# Design review: a minibinder for magnesium-dependent phosphatase-1

The target is magnesium-dependent phosphatase-1 from Dikarya.

Target sequence: MPKLIAFDLDYTLWDLWIDTHVTGPLHRNKNTLNEVRDRHNDVICFYKQVPDILHRIRDAGVTIAAVSRTCAPNLARQALSLLLVPPKRGDADGKVLKAESFFDEMEIYPGSKLKHFKKIHERTGIPYDEMLFFDDEHRNSEVESLGVTFCLVRNGMDLQTFEKGLAEWRSRHPVKVVEDPAGDADD

Starting binder: MTEKEKKEVLEEMQLIKLILKQEFYKFLKAKGYSDKIYKALMREFREALNDIWDEFEEKLEELQ

Folding the sequences together gives this model.
Amino acid sequence: MPKLIAFDLDYTLWDLWIDTHVTGPLHRNKNTLNEVRDRHNDVICFYKQVPDILHRIRDAGVTIAAVSRTCAPNLARQALSLLLVPPKRGDADGKVLKAESFFDEMEIYPGSKLKHFKKIHERTGIPYDEMLFFDDEHRNSEVESLGVTFCLVRNGMDLQTFEKGLAEWRSRHPVKVVEDPAGDADD
Amino acid sequence: MTEKEKKEVLEEMQLIKLILKQEFYKFLKAKGYSDKIYKALMREFREALNDIWDEFEEKLEELQ
């Protein structure tokens, strides 16, 4: 496992663009899991398997980051503060947690994601080569210039995409052998 | 430019970008294009706006 796993928000964790499709303010009806609504009663929710992915990363002790270029940063933060993540499957005593409690790091504002990752690196001290990033937009693969592993999300986050990203990170960073000339020879 | 002036311009630029995205969305919604066509058009439009805004923001930082 990398030391940090970062996610884009729009079309990566939820099936919309929050700065385009959503009209604030947001609200949650009582304690409804994985559902908030905007002013027009339109739904914002994580993709079906995202809760299980978030639990799995947190249980592994890995840092979770939200990294978004949205023009609506306040709406994005509000959605994360209101969304309730279902407890782990099979945990009868599991607490329902707010989505924001899973994200150890949040960089949510317009601009190149190079800036987002530089700030996370400065704040956490986590090396770029220990960072895995999921995003639905190929253009954001520019973060690889820092050493971050990029994984394209095609149909929203699911377990298959998550495992693919982990496998890609492992293939680029095999156990951090200090004499990594074998990695160069394999290219 | 002062740092205060650069911040004011950057904030206004982001508001303009938000308005452009929302207006183009309203147009596409009113035309009733299929979800596949709508998503493709919105994605290309948003990408083009991001490229333009990113380039201008770099130029703005170089002023003075």
């Amino acid at each position: 496992m990398p030391k940090l796993i970062a996610f884009d928000l729009d079309y990566t964790l939820w099936d919309l663009w929050i700065d385009t499709h959503v009209t604030g303010p947001l609200h949650r009806n009582k304690n409804t899991l994985n559902e908030v609504r905007d002013r027009h009663n339109d739904v914002i929710c994580f993709y079906k398997q995202v809760p299980d992915i978030l639990h799995r990363i947190r249980d592994a002790g890995v840092t979770i980051a939200a990294v978004s270029r949205t023009c609506a940063p306040n709406l994005a933060r509000q959605a994360l503060s209101l969304l309730l993540v279902p407890p782990k499957r099979g945990d009868a005593d599991g607490k329902v947690l707010k989505a924001e409690s899973f994200f150890d790091e949040m960089e949510i504002y317009p601009g190149s994601k190079l800036k987002h990752f530089k700030k996370i690196h400065e704040r956490t001290g986590i090396p770029y080569d220990e960072m895995l990033f999921f995003d639905d937009e190929h253009r954001n693969s520019e973060v690889e210039s820092l050493g971050v592993t990029f994984c394209l999300v095609r149909n929203g986050m699911d377990l298959q995409t998550f495992e693919k990203g982990l496998a890609e990170w492992r293939s680029r960073h095999p156990v951090k052998v200090v004499e990594d000339p074998a990695g160069d020879a394999d290219d | 430019m002062t740092e205060k002036e650069k911040k004011e311009v950057l904030e206004e630029m982001q508001l303009i970008k938000l308005i452009l995205k929302q207006e183009f969305y309203k147009f596409l919604k009113a035309k009733g294009y299929s979800d596949k066509i709508y998503k493709a058009l919105m994605r290309e439009f948003r990408e083009a706006l991001n490229d333009i805004w990113d380039e201008f923001e770099e130029k703005l930082e170089e002023l003075q």

All structures and outcomes here come from prediction, and none from measured binding.

## The charged contacts

Round 1 puts arginine in place of Lys21, alanine in place of Arg46, arginine in place of Asn50 and lysine in place of Asp54. The binder's Lys21 and Arg46 form salt bridges with target Asp19, Asn50 rests against target Arg69, and Asp54 pairs with target Arg69 and Arg139. The variant is expected to be a far weaker binder, and it has no reliable placement on the target. Positive charges facing the target's arginines are plausible culprits, though no swap is isolated.

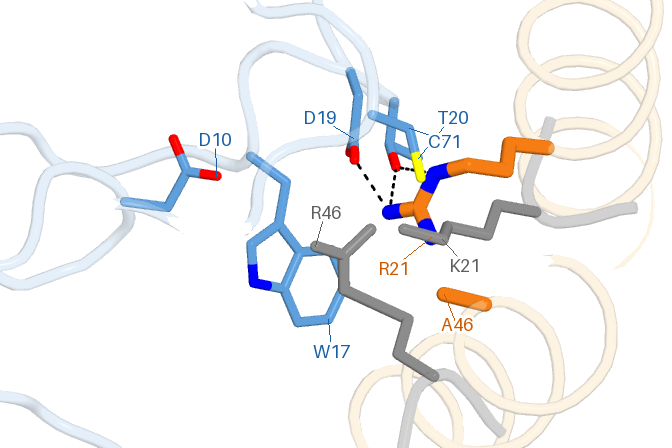
Arginine at 21 and alanine at 46 near target Trp17, Asp19 and Thr20, with old side chains gray, new ones orange and target residues blue. Here and below, any dashes link polar atoms that lie close in one sampled model; the discussion ignores those that don't recur across predictions.

Round 2 tries tyrosine in place of Arg43, the second-helix partner of target Asp136. The modelled interaction is essentially unchanged. Tyrosine only grazes target Trp17 and His138, so the salt bridge seems dispensable here.

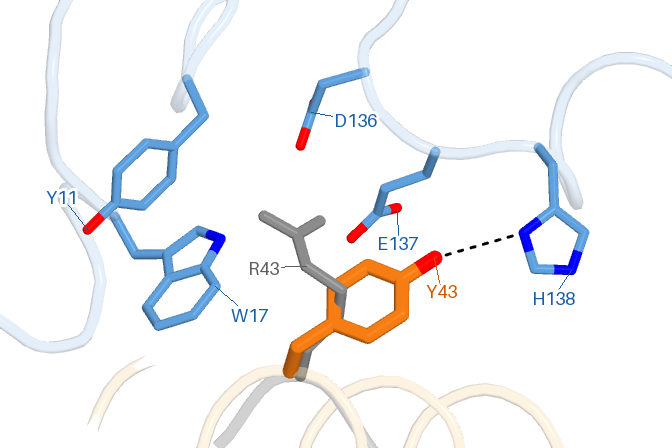
Tyrosine in place of Arg43, near target Trp17, Asp136 and His138.

## Around target Asp19 and Cys71

Round 3 puts glutamine in place of Leu18, which lies on the first helix against target Asp19 and Cys71. The swap is computed to be favorable, and this design becomes the parent. Glutamine touches just Asp19, whose carboxylate probably prefers a polar neighbor to a hydrocarbon.

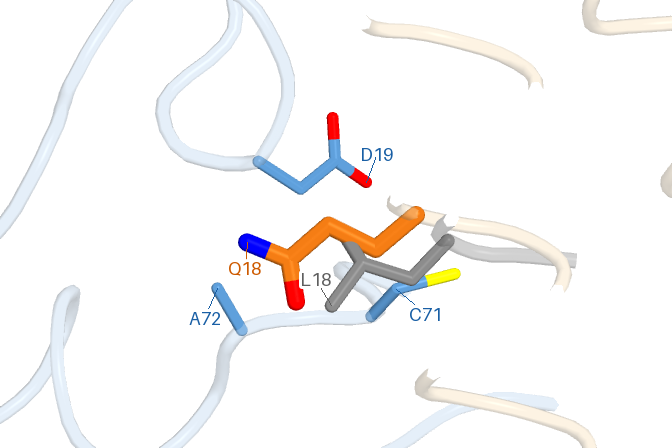
Glutamine in place of Leu18, near target Asp19 and Cys71.

Round 4 combines arginine in place of Gln18, aspartate in place of Tyr38, glycine in place of Asn50 and glutamate in place of Asp51. The old residues meet target Asp19, His21, Arg69 and Arg139, respectively. The set is computed to be neutral, so the parent stays. Arg18 lies against target Cys71, Gly50 brushes target Arg139, and Asp38 and Glu51 find no lasting partner. The binder's Met42 gains target Thr20, while Glu47 loses both its pairing with target Arg139 and its closeness to the similarly charged target Glu137. Gains and losses may cancel.

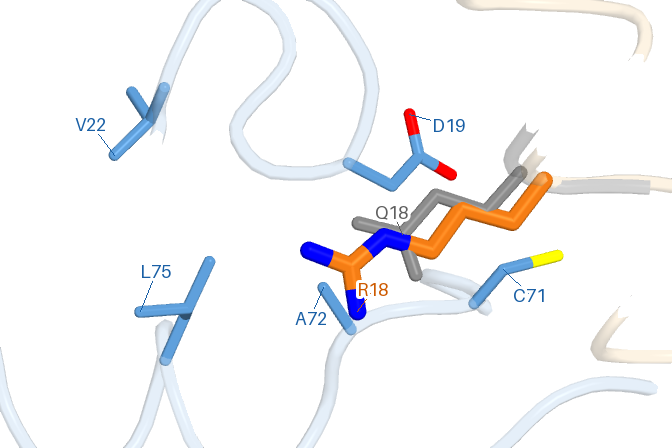
Arginine in place of Gln18, near target Asp19 and Cys71.

Round 5 introduces methionine in place of Gln14, a first-helix residue touching target Pro110. The modelled interaction gets much stronger, making this the parent. Methionine spans target Cys71, Pro73 and Pro110, and its flexible, nonpolar chain likely suits this hydrophobic patch. The binder's Trp53 also reaches Pro110, and its Asn50 reaches target Arg139.

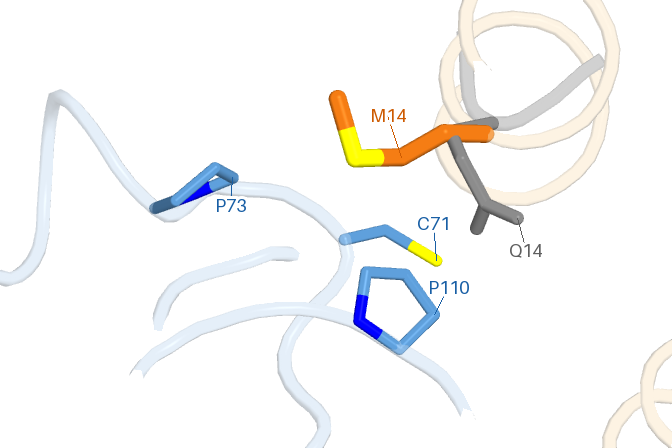
Methionine in place of Gln14, near target Cys71, Pro73 and Pro110.

## Around target Arg69 and Trp17

Round 6 tests aspartate in place of Asn50, which now touches target Arg69 and Arg139 and makes a backbone hydrogen bond with the latter. The result is expected to be a stronger binder and is carried forward. Aspartate forms a salt bridge with Arg69, and the binder's Glu47 takes up a backbone hydrogen bond with Arg139. The new charge pair apparently outweighs any repulsion from nearby target Glu137.

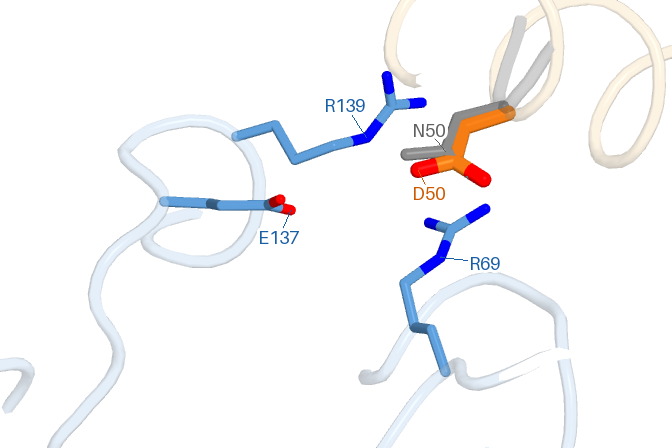
Aspartate in place of Asn50, near target Arg69, Glu137 and Arg139.

Round 7 has isoleucine in place of Arg46, which lies along target Trp17, pairs with target Asp19 and hydrogen-bonds to target Thr20. Predicted binding holds level, and the swap is set aside. Isoleucine retains only Trp17. The binder's Gln18 gains target Cys71 and a hydrogen bond to the Asp19 backbone, perhaps compensating, although its Lys17 now sits near the positive charge of target Arg69.

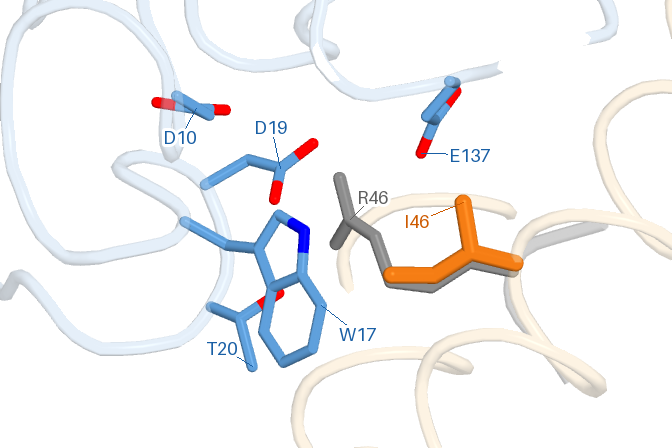
Isoleucine in place of Arg46, near target Trp17, Asp19 and Thr20.

Round 8 brings glutamine in place of Lys17, asparagine in place of Lys21, glutamate in place of Tyr38 and glutamine in place of Met42. In order, the old residues touch target Cys71, Asp19, His21 and Trp17. Together the swaps are computed to be favorable, and all enter the parent.

Gln17 keeps target Cys71, Asn21 meets target Thr20, Gln42 touches target Trp17 and Thr20, and Glu38 has no persistent contact. Elsewhere on the binder, Lys39 reaches target Trp17, Arg43 pairs with target Glu137, and Asp50 adds a backbone hydrogen bond with target Arg69. The second helix may sit more snugly, but no single swap can take the credit.

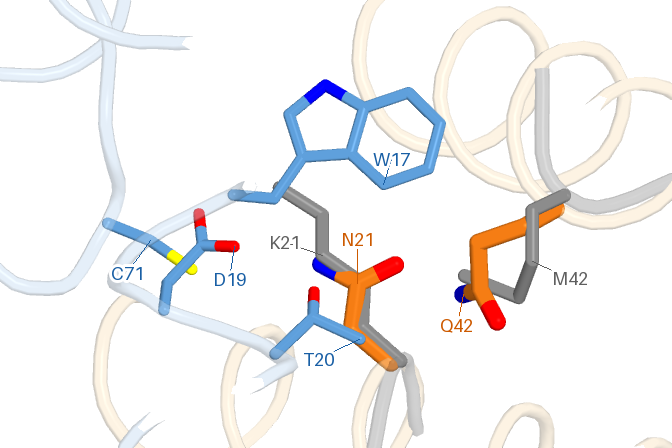
Asparagine at 21 and glutamine at 42, near target Trp17, Asp19 and Thr20.

## The periphery and the second helix

Round 9 places isoleucine in place of Val9, a first-helix residue out of regular contact with the target. The swap is computed to be neutral and is not kept. Isoleucine makes no lasting contact either.

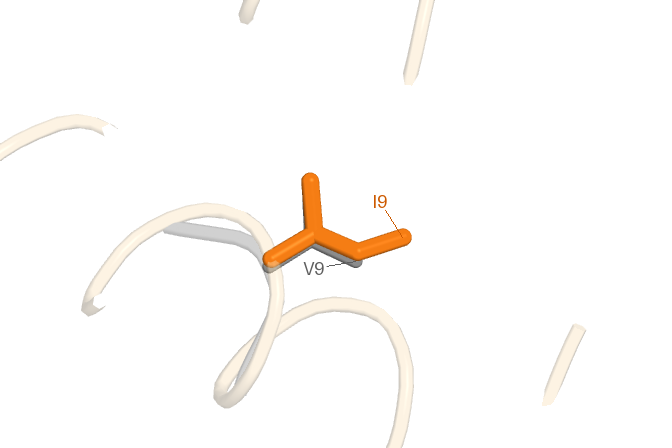
Isoleucine in place of Val9, with no target residue near enough to draw.

Round 10 restores methionine in place of Gln42, which touches target Trp17 and Thr20. The modelled interaction scarcely moves, and glutamine stays. Methionine touches the same residues, suggesting that reach matters more than polarity and that round 8's gain does not depend on Gln42.

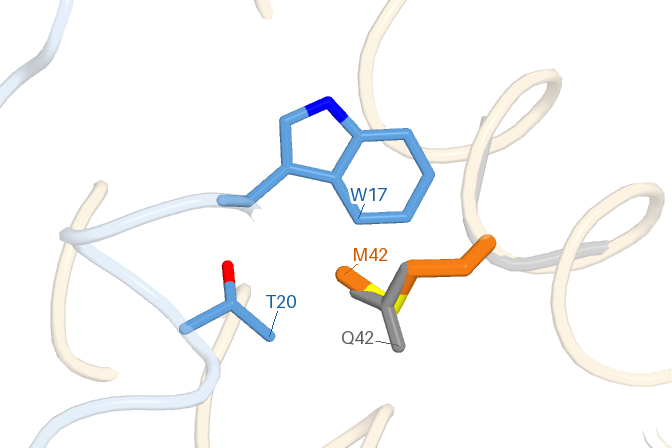
Methionine in place of Gln42, near target Trp17 and Thr20.

Round 11 combines leucine in place of Gln17, tyrosine in place of Arg43, alanine in place of Arg46 and proline in place of Asp54. The binder's Gln17 touches target Cys71, and its two arginines lie against target Trp17. Arg43 pairs with target Asp136 and Glu137, Arg46 with target Asp19, and Asp54 with target Arg69 and Arg139.

The modelled interaction gets far weaker, leaving the parent in place. No dependable binding geometry emerges. Proline may distort the helix as well as removing salt bridges, and alanine may leave Trp17 uncovered. Both this round and round 1 change positions 46 and 54, so their effects cannot be separated.

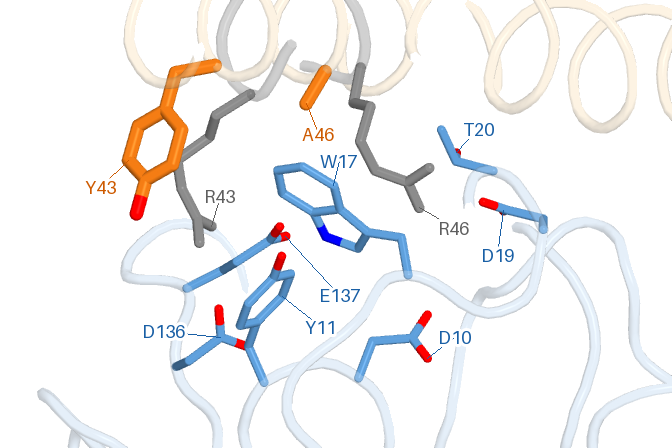
Tyrosine at 43 and alanine at 46, laid onto the parent's pose near target Trp17, Asp19, Asp136 and Glu137.

Round 12 tries leucine in place of Arg46, still in contact with target Trp17, Asp19 and Thr20. The variant is expected to bind comparably, and arginine stays. Leucine keeps Trp17, while the binder's Gln22 gains a hydrogen bond to the backbone of target Val22. As with isoleucine, covering the tryptophan may be enough.

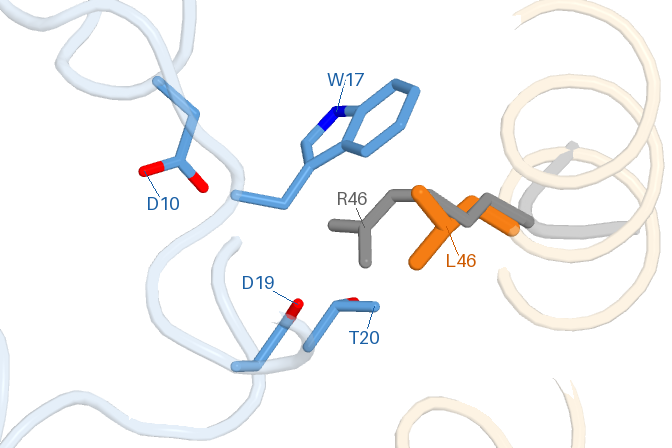
Leucine in place of Arg46, near target Trp17, Asp19 and Thr20.

Round 13 uses valine in place of Leu15, which has no regular partner on the target. Predicted binding is little changed, and the parent stands. Valine also stays clear, and the binder's Asp50 loses its backbone hydrogen bond with target Arg69 at no evident cost.

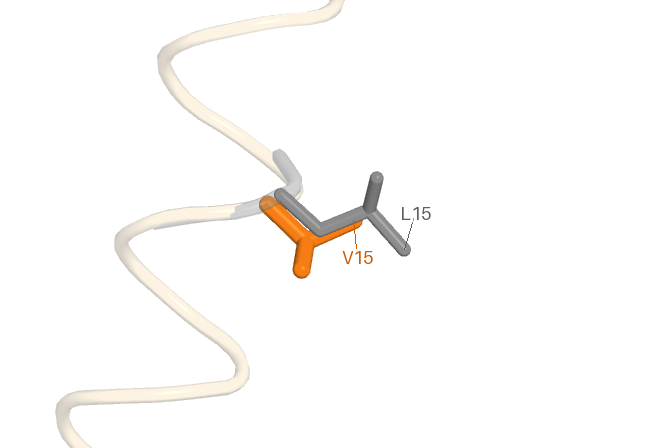
Valine in place of Leu15, with no target residue near enough to draw.

Round 14 puts glutamine in place of Glu47, which makes a backbone hydrogen bond with target Arg139. The modelled interaction holds steady, so the swap is dropped. Glutamine preserves that bond, which evidently needs no negative charge.

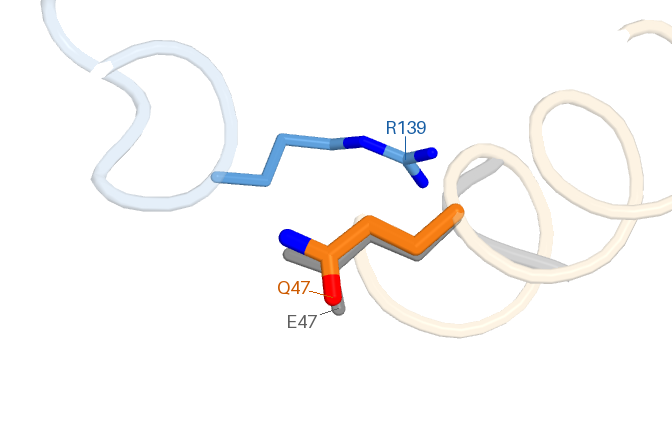
Glutamine in place of Glu47, near target Arg139.

Round 15 tests aspartate in place of Glu55, a second-helix residue without a stable target contact. This is computed to make no real difference and is not kept. The shorter acid likewise finds no partner.

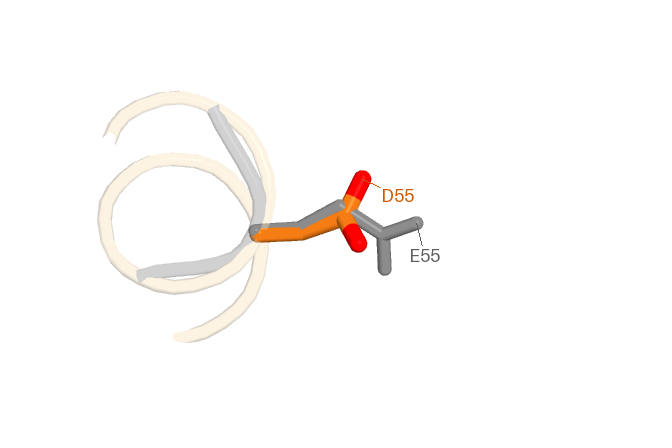
Aspartate in place of Glu55, with no target residue near enough to draw.

## What the target favors

The best design comes from round 8 and carries Met14, Gln17, Gln18, Asn21, Glu38, Gln42 and Asp50. Its interface is predicted with confidence, and it is expected to be a much stronger binder than the start.

Final binder: MTEKEKKEVLEEMMLIQQILNQEFYKFLKAKGYSDKIEKALQREFREALDDIWDEFEEKLEELQ

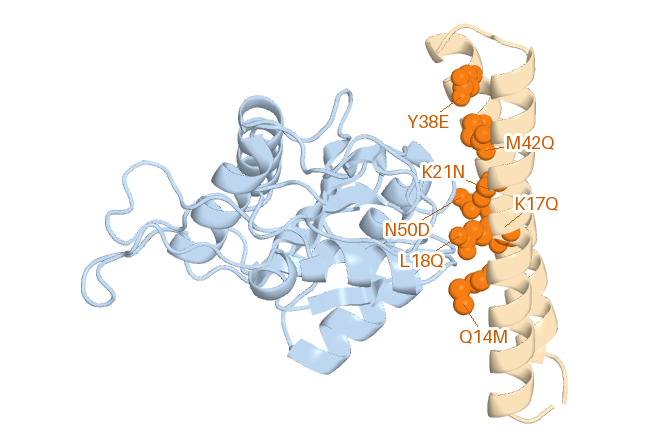
The final complex, with the target pale blue, the binder pale orange and side chains that differ from the start as orange spheres.

The predictions most clearly favor methionine at binder position 14, against target Cys71, Pro73 and Pro110, with the binder's Trp53 also on Pro110. They prefer polar glutamine to leucine at 18, beside target Asp19, and an acid at 50, facing target Arg69. The binder's Asp51 and Asp54 continue this acidic face toward target Arg139, and its Glu57 pairs with target Lys115, though none of these was tested alone.

Around target Trp17, side-chain bulk appears to matter more than charge. Binder position 46 accepts arginine, isoleucine or leucine, 42 accepts glutamine or methionine, and 43 tolerated tyrosine in the starting design. Conservative swaps at 9, 15, 47 and 55 offer no predicted gain.

The changes to avoid, on evidence from combined swaps only, are positive charges at binder positions 50 and 54, proline at 54 and alanine at 46.